Client: A single tryptophan sits in this binding site, on a helix beside an exposed strand edge. The target is a DUF6894 domain-containing protein from Hyphomicrobiales: MFYLYFHCAGPGEILIDRNGTEVLDLIEARDWAVTLARALVESAYGTRDFSDWHVYVSDEDDDEMLLIPFSAVMPTIH

The starting minibinder has 85 residues: NPPPLGELSPLDRLMAKIFIKKAREYRELKARGEVDIPIEEYEEREAKNLPPEAANYKVRFKDEKVSEMSPEELRAYLARLLAQN

Predicted starting complex, target first:
């Protein structure tokens, strides 16, 4: 059981998660991070380049738990 | 999968860590009524320990419980968040 915070960070920008999410394990955490990253990319309708962005996952002490690049979760889409 | 391309730079990683901690600290102090200075003054004190690039860093907050949103709600919420500032 983990309570984790899913931030999105890019060059000179950060979206800070102030709510957090309970996950069973780091596999579920990675799956949610992928979902969040894809939703953010889709929300921009191709107007933003997210290739240098990451989902920065921290715990309740703000220590880094996972760092998942958007490039690793984006399919090759045109 | 070329994972090294797009790695978070050391500066961006450091800034993310600092901003995440600062946001939690100020929010918790304010919620408990323990801070009595304006957020601008609090941020000025924290900013003097940051590289000059921090002045151009854009910080936004996800305050909604996004894990409870439908996919459509999540995309709409994130679109609004990206449009800020």
């Amino acid at each position: 059981m983990f309570y984790l915070y899913f931030h999105c960070a890019g060059p000179g920008e950060i979206l800070i998660d102030r709510n957090g999410t309970e996950v069973l394990d780091l596999i579920e955490a990675r799956d949610w991070a992928v979902t969040l990253a894809r939703a953010l990319v889709e929300s921009a309708y191709g107007t933003r380049d997210f290739s240098d962005w990451h989902v920065y996952v921290s715990d309740e002490d703000d220590d880094e738990m996972l760092l998942i690049p958007f490039s690793a979760v984006m399919p090759t889409i045109h | 999968n070329p994972p090294p391309l797009g790695e978070l730079s050391p500066l961006d990683r450091l800034m993310a860590k600092i901003f995440i901690k600062k946001a939690r600290e100020y929010r918790e102090l304010k919620a408990r009524g323990e801070v009595d200075i304006p957020i601008e003054e609090y941020e000025e004190r924290e900013a003097k320990n940051l590289p000059p690039e921090a002045a151009n860093y854009k910080v936004r907050f996800k305050d909604e419980k996004v894990s409870e949103m439908s996919p459509e709600e999540l995309r709409a919420y994130l679109a609004r968040l990206l449009a800020q500032n």

How do they meet?

Consultant: Every structure and binding effect here is computed, not measured. Binder residues 58–62 form a strand whose backbone pairs with target residues 12–18. The binder's first helix lies across the target's sheet, its fourth helix meets target L36, A39 and L40, and a loop covers that tryptophan, W32.

Client: What does R24→K do in the first helix?

Consultant: It ranks about level with the parent, meaning the best design so far, which stays. Lysine still rests against target D62 but loses arginine's salt bridge, suggesting that this bridge adds little.

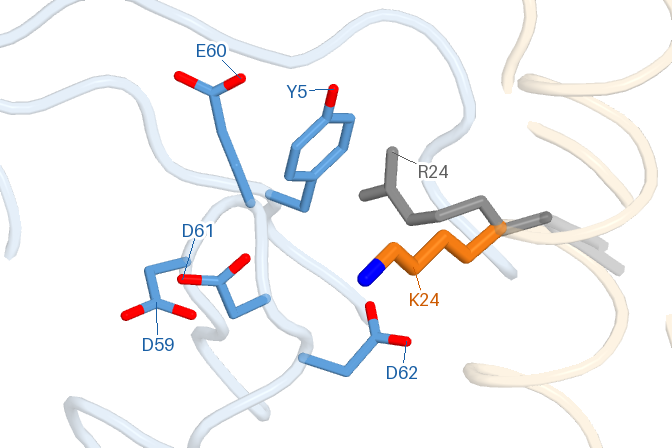
R24→K near target E60, D61 and D62, with the old side chain gray, the new one orange and target residues blue. Each close-up shows one of several predicted models, with close polar atoms joined by dashes; the text follows the consensus of the predictions, so the two can differ.

Client: And K62→I, in the strand?

Consultant: This variant ranks higher and becomes the parent. Isoleucine gives up lysine's hydrogen bond to the target's F6 backbone and its contact with D17, keeping the strand pairing and the contact with target L15. A branched, nonpolar side chain probably suits both the strand and that leucine.

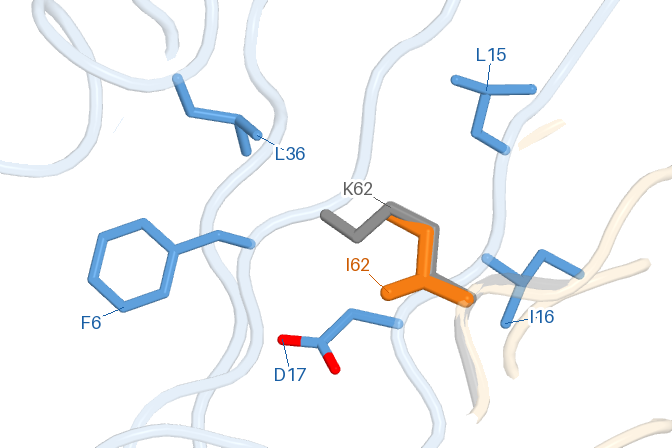
K62→I among target F6, L15, I16 and D17.

Client: What about E7→Y, in the opening loop?

Consultant: The predicted effect is neutral, so glutamate stays. Either side chain only grazes the target around D52 and H54.

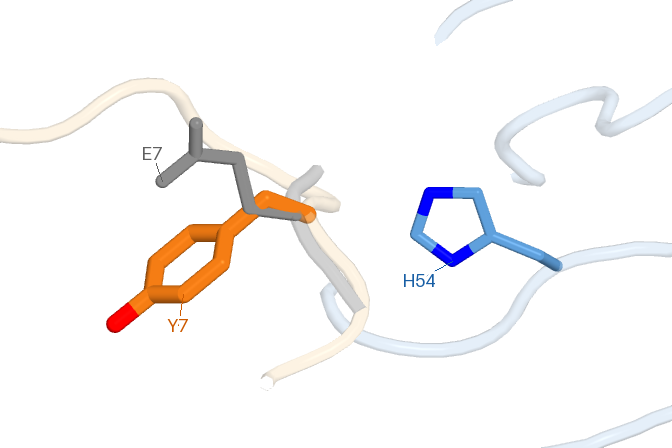
E7→Y beside target H54.

Client: How does R75→N fare in the fourth helix?

Consultant: It ranks about the same and is set aside. Arginine lies against target A39 and forms a salt bridge with E42; asparagine instead meets S43 and hydrogen-bonds to Y45, apparently an even trade.

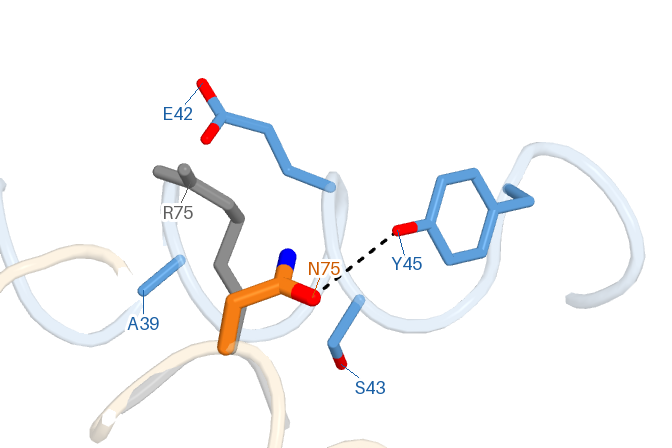
R75→N with target A39, E42, S43 and Y45.

Client: Back in the strand, what follows from R60→L?

Consultant: Predicted binding hardly changes, and arginine remains. The salt bridge to target E13 goes, but the backbone bonds to I14 and I16 and the contact with L15 survive, and may matter more.

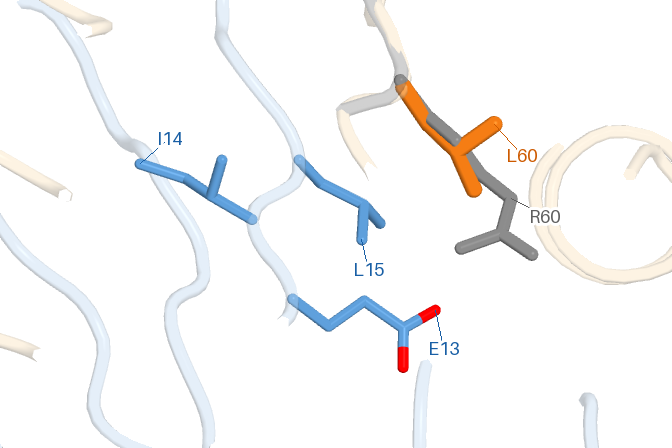
R60→L alongside target E13, I14 and L15.

Client: And L82→V, near the end of the fourth helix?

Consultant: It is about as likely to bind, by the model, so the parent stands. The shorter side chain exchanges one target leucine for another, touching L15 in place of L40.

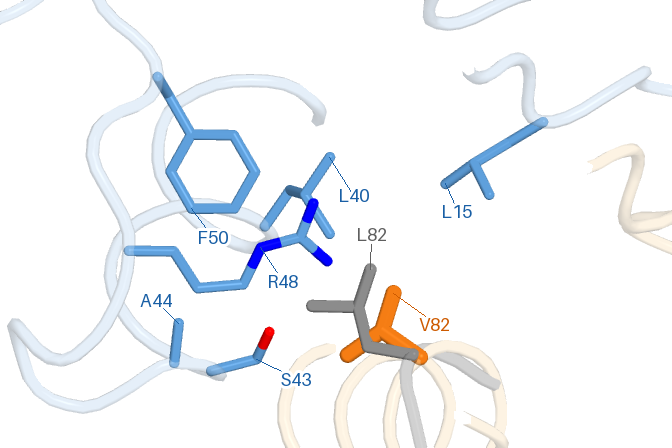
L82→V near target L15, L40 and A44.

Client: What does V59→L do in the strand?

Consultant: The ranking holds steady, and valine stays. Valine nestles against target I14 and I16, whereas leucine only brushes them. Contacts gained elsewhere, including binder L8 with target L67, may compensate.

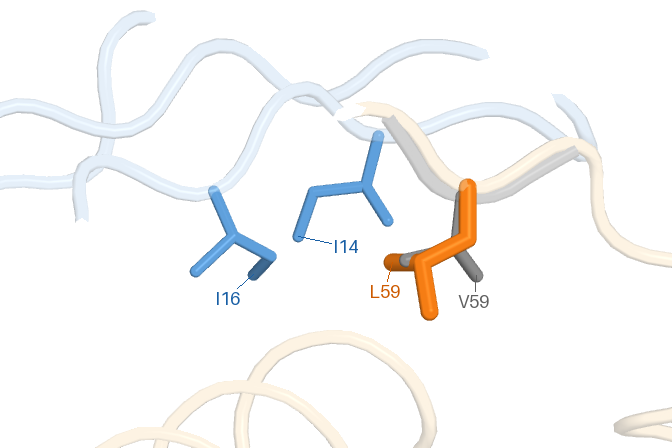
V59→L with target I14 and I16.

Client: How about L8→M, in the opening loop?

Consultant: It is a better predicted binder and is carried forward. Both residues touch target H54 and hydrogen-bond to it through the backbone, but methionine reaches L67 where this parent's leucine meets A9. Binder A16 also gains target Y56, while binder D12 loses its bond to target G12. The flexible side chain may fit the sheet more comfortably.

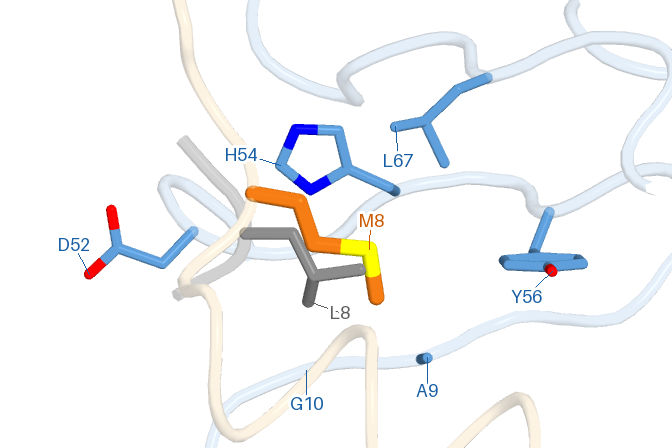
L8→M among target A9, H54, Y56 and L67.

Client: And D63→S, just after the strand?

Consultant: The predicted effect is positive, making this the parent. A hydrogen bond replaces the salt bridge to target R18, and the backbone bond to N19 persists. Binder R27 gains a hydrogen bond to target Y5, and binder I62 meets target I16, although binder V66 leaves W32. Perhaps the smaller residue lets its surroundings settle.

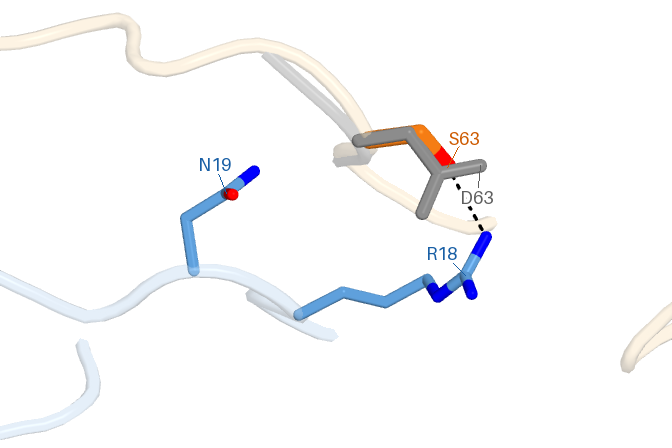
D63→S beside target R18 and N19.

Client: What happens with Y26→D in the first helix?

Consultant: The variant is predicted to bind more weakly and is dropped. Tyrosine only skims target R18, and aspartate has no lasting target contact. The cost may be indirect, since binder R27 leaves target Y5 and comes close to the similarly charged R18.

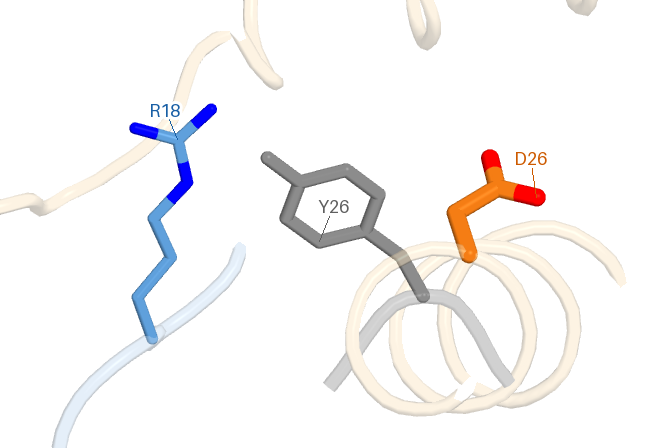
Y26→D with target R18.

Client: And I20→Y, in the same helix?

Consultant: It ranks far lower, so isoleucine stays. Isoleucine sits among target H7, I14, Y56 and D62. Tyrosine loses I14 and Y56 while picking up S58, and binder A16 and K17 lose interactions with Y56 too. The ring is probably too bulky for the helix to seat properly.

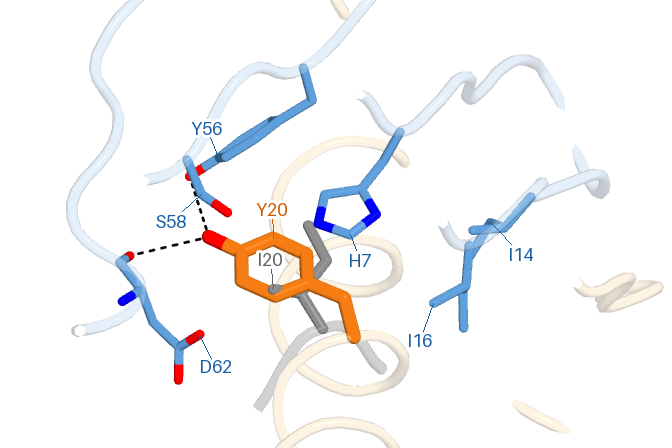
I20→Y among target H7, I14, Y56, S58 and D62.

Client: What about Y57→H, just before the strand?

Consultant: It is an equivalent predicted binder and is not kept. Both rings lie against target G12 and E13; histidine adds a hydrogen bond to the E13 backbone without evident benefit.

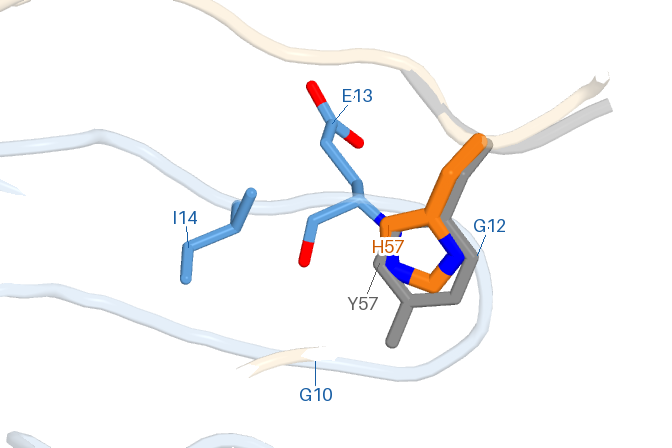
Y57→H near target G10, G12, E13 and I14.

Client: How does E43→F fare in the second helix?

Consultant: This one is predicted to bind more tightly and takes over as parent. Glutamate makes no stable contact, whereas phenylalanine reaches target I16. Covering that nonpolar side chain plausibly explains the gain.

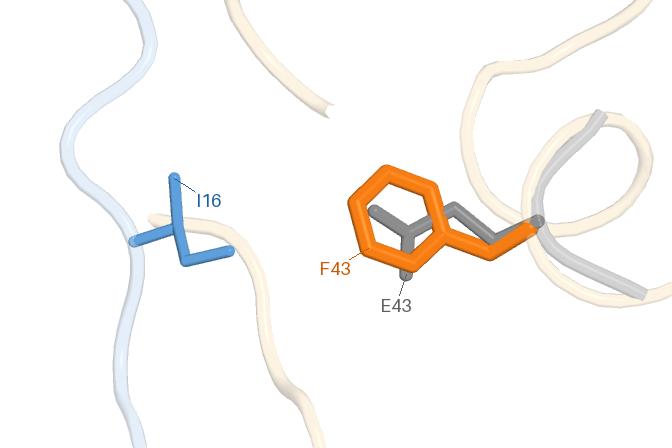
E43→F beside target I16.

Client: Returning to position 63, what does S63→N do?

Consultant: It ranks alongside the parent, which keeps serine. Asparagine preserves the hydrogen bonds to target R18 and N19, though it lies less snugly against R18. Since it is about aspartate's size, serine's earlier gain may owe more to removing the charge than to being small.

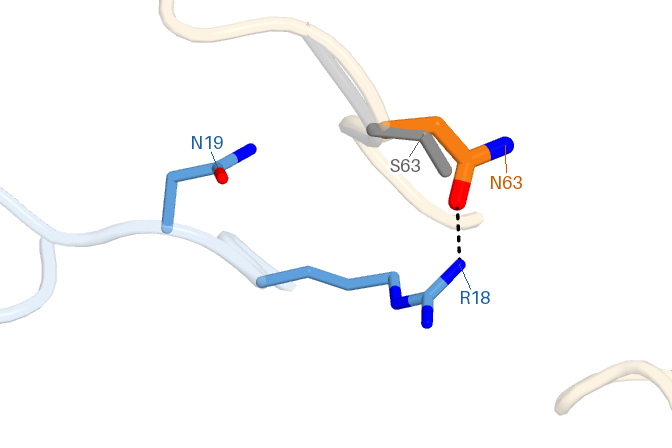
S63→N with target R18 and N19.

Client: And K65→A, further along that loop?

Consultant: There is little predicted effect, and lysine stays. Its hydrogen bonds to target Y3 and the G20 backbone vanish, as do the loop's backbone bonds to target N19, which alanine scarcely reaches. The contacts do not explain why this costs so little.

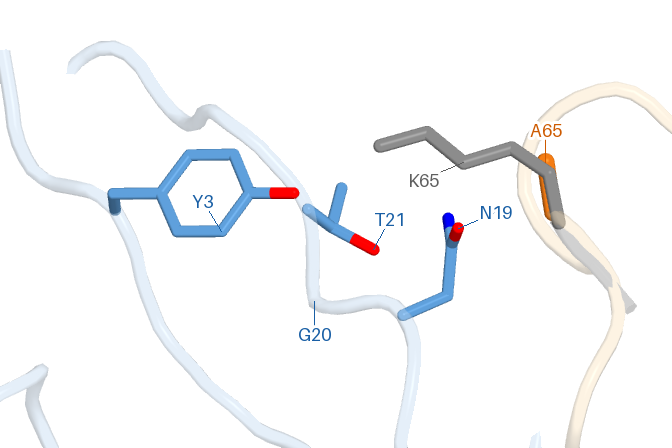
K65→A near target Y3, N19, G20 and T21.

Client: What about R60→I in the strand?

Consultant: By the model, it is about equally likely to bind, leaving the parent unchanged. Isoleucine touches target E13 and L15 and retains the backbone pairing. As with leucine, the salt bridge seems dispensable, perhaps because removing arginine also relieves repulsion from target R48.

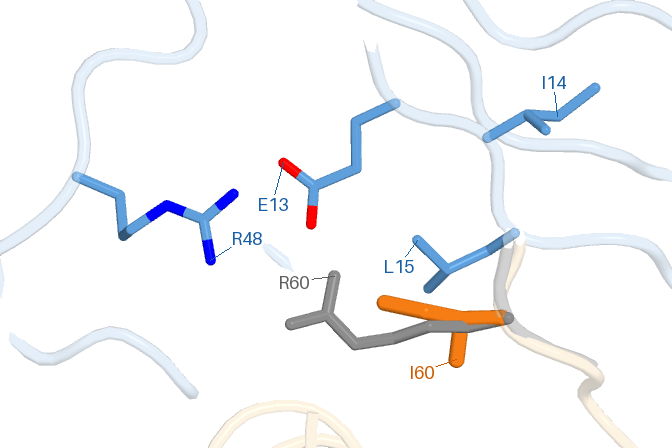
R60→I alongside target E13, L15 and R48.

Client: How does Y26→D behave on the present parent?

Consultant: It ranks lower again, so tyrosine stays. The glancing contact with target R18 disappears, and this time binder K17 loses its hold on target Y56 and E64, while binder D36 gains a salt bridge to R18. Both results suggest that tyrosine helps position the first helix.

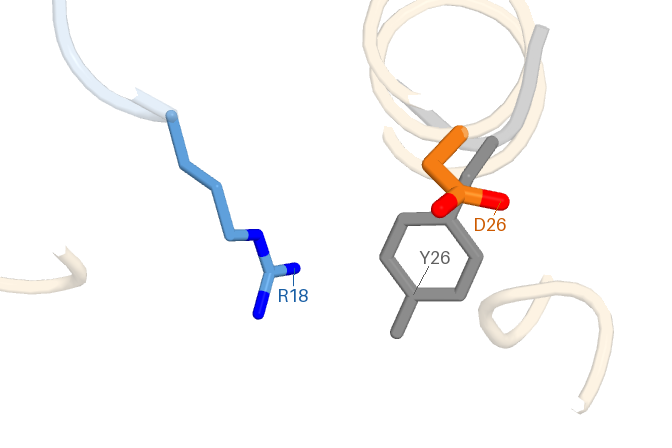
Y26→D on this parent, with target R18.

Client: Which design ranks highest overall?

Consultant: The one carrying L8→M, E43→F, K62→I and D63→S. It ranks far higher than the start, and its interface is predicted with confidence. Its sequence is: NPPPLGEMSPLDRLMAKIFIKKAREYRELKARGEVDIPIEEYFEREAKNLPPEAANYKVRFISEKVSEMSPEELRAYLARLLAQN

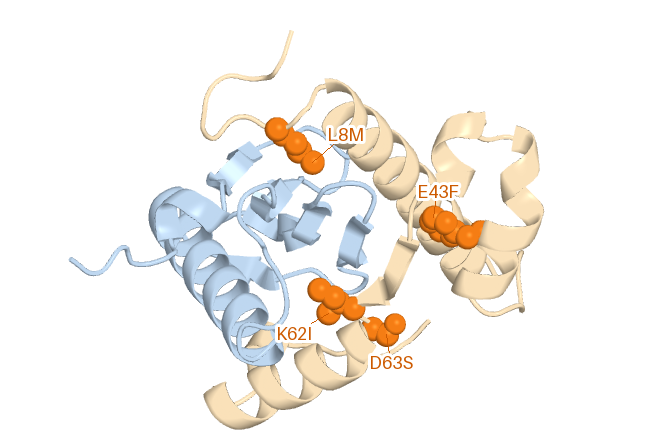
The whole final complex, with the target pale blue, the binder pale orange and side chains differing from the start as orange spheres.

Client: So what does this target want from a binder?

Consultant: The predictions favor a strand at binder positions 58–62, paired with the target's exposed edge, with nonpolar side chains covering target I14, L15 and I16. Isoleucine suits binder position 62, and phenylalanine at 43 extends that cover. They also favor flexible methionine at 8, a neutral hydrogen-bonding residue at 63, and compact isoleucine at 20. Binder leucines 74, 78, 81 and 82 supply further nonpolar contact, though only 82 is varied here, and it accepts valine.

The salt bridges from binder positions 24, 60 and 75 each appear replaceable, and an added hydrogen bond does not by itself promise a gain. The substitutions to avoid, by the model, are aspartate at 26, despite its slight contact with the target, and above all a bulky tyrosine at 20.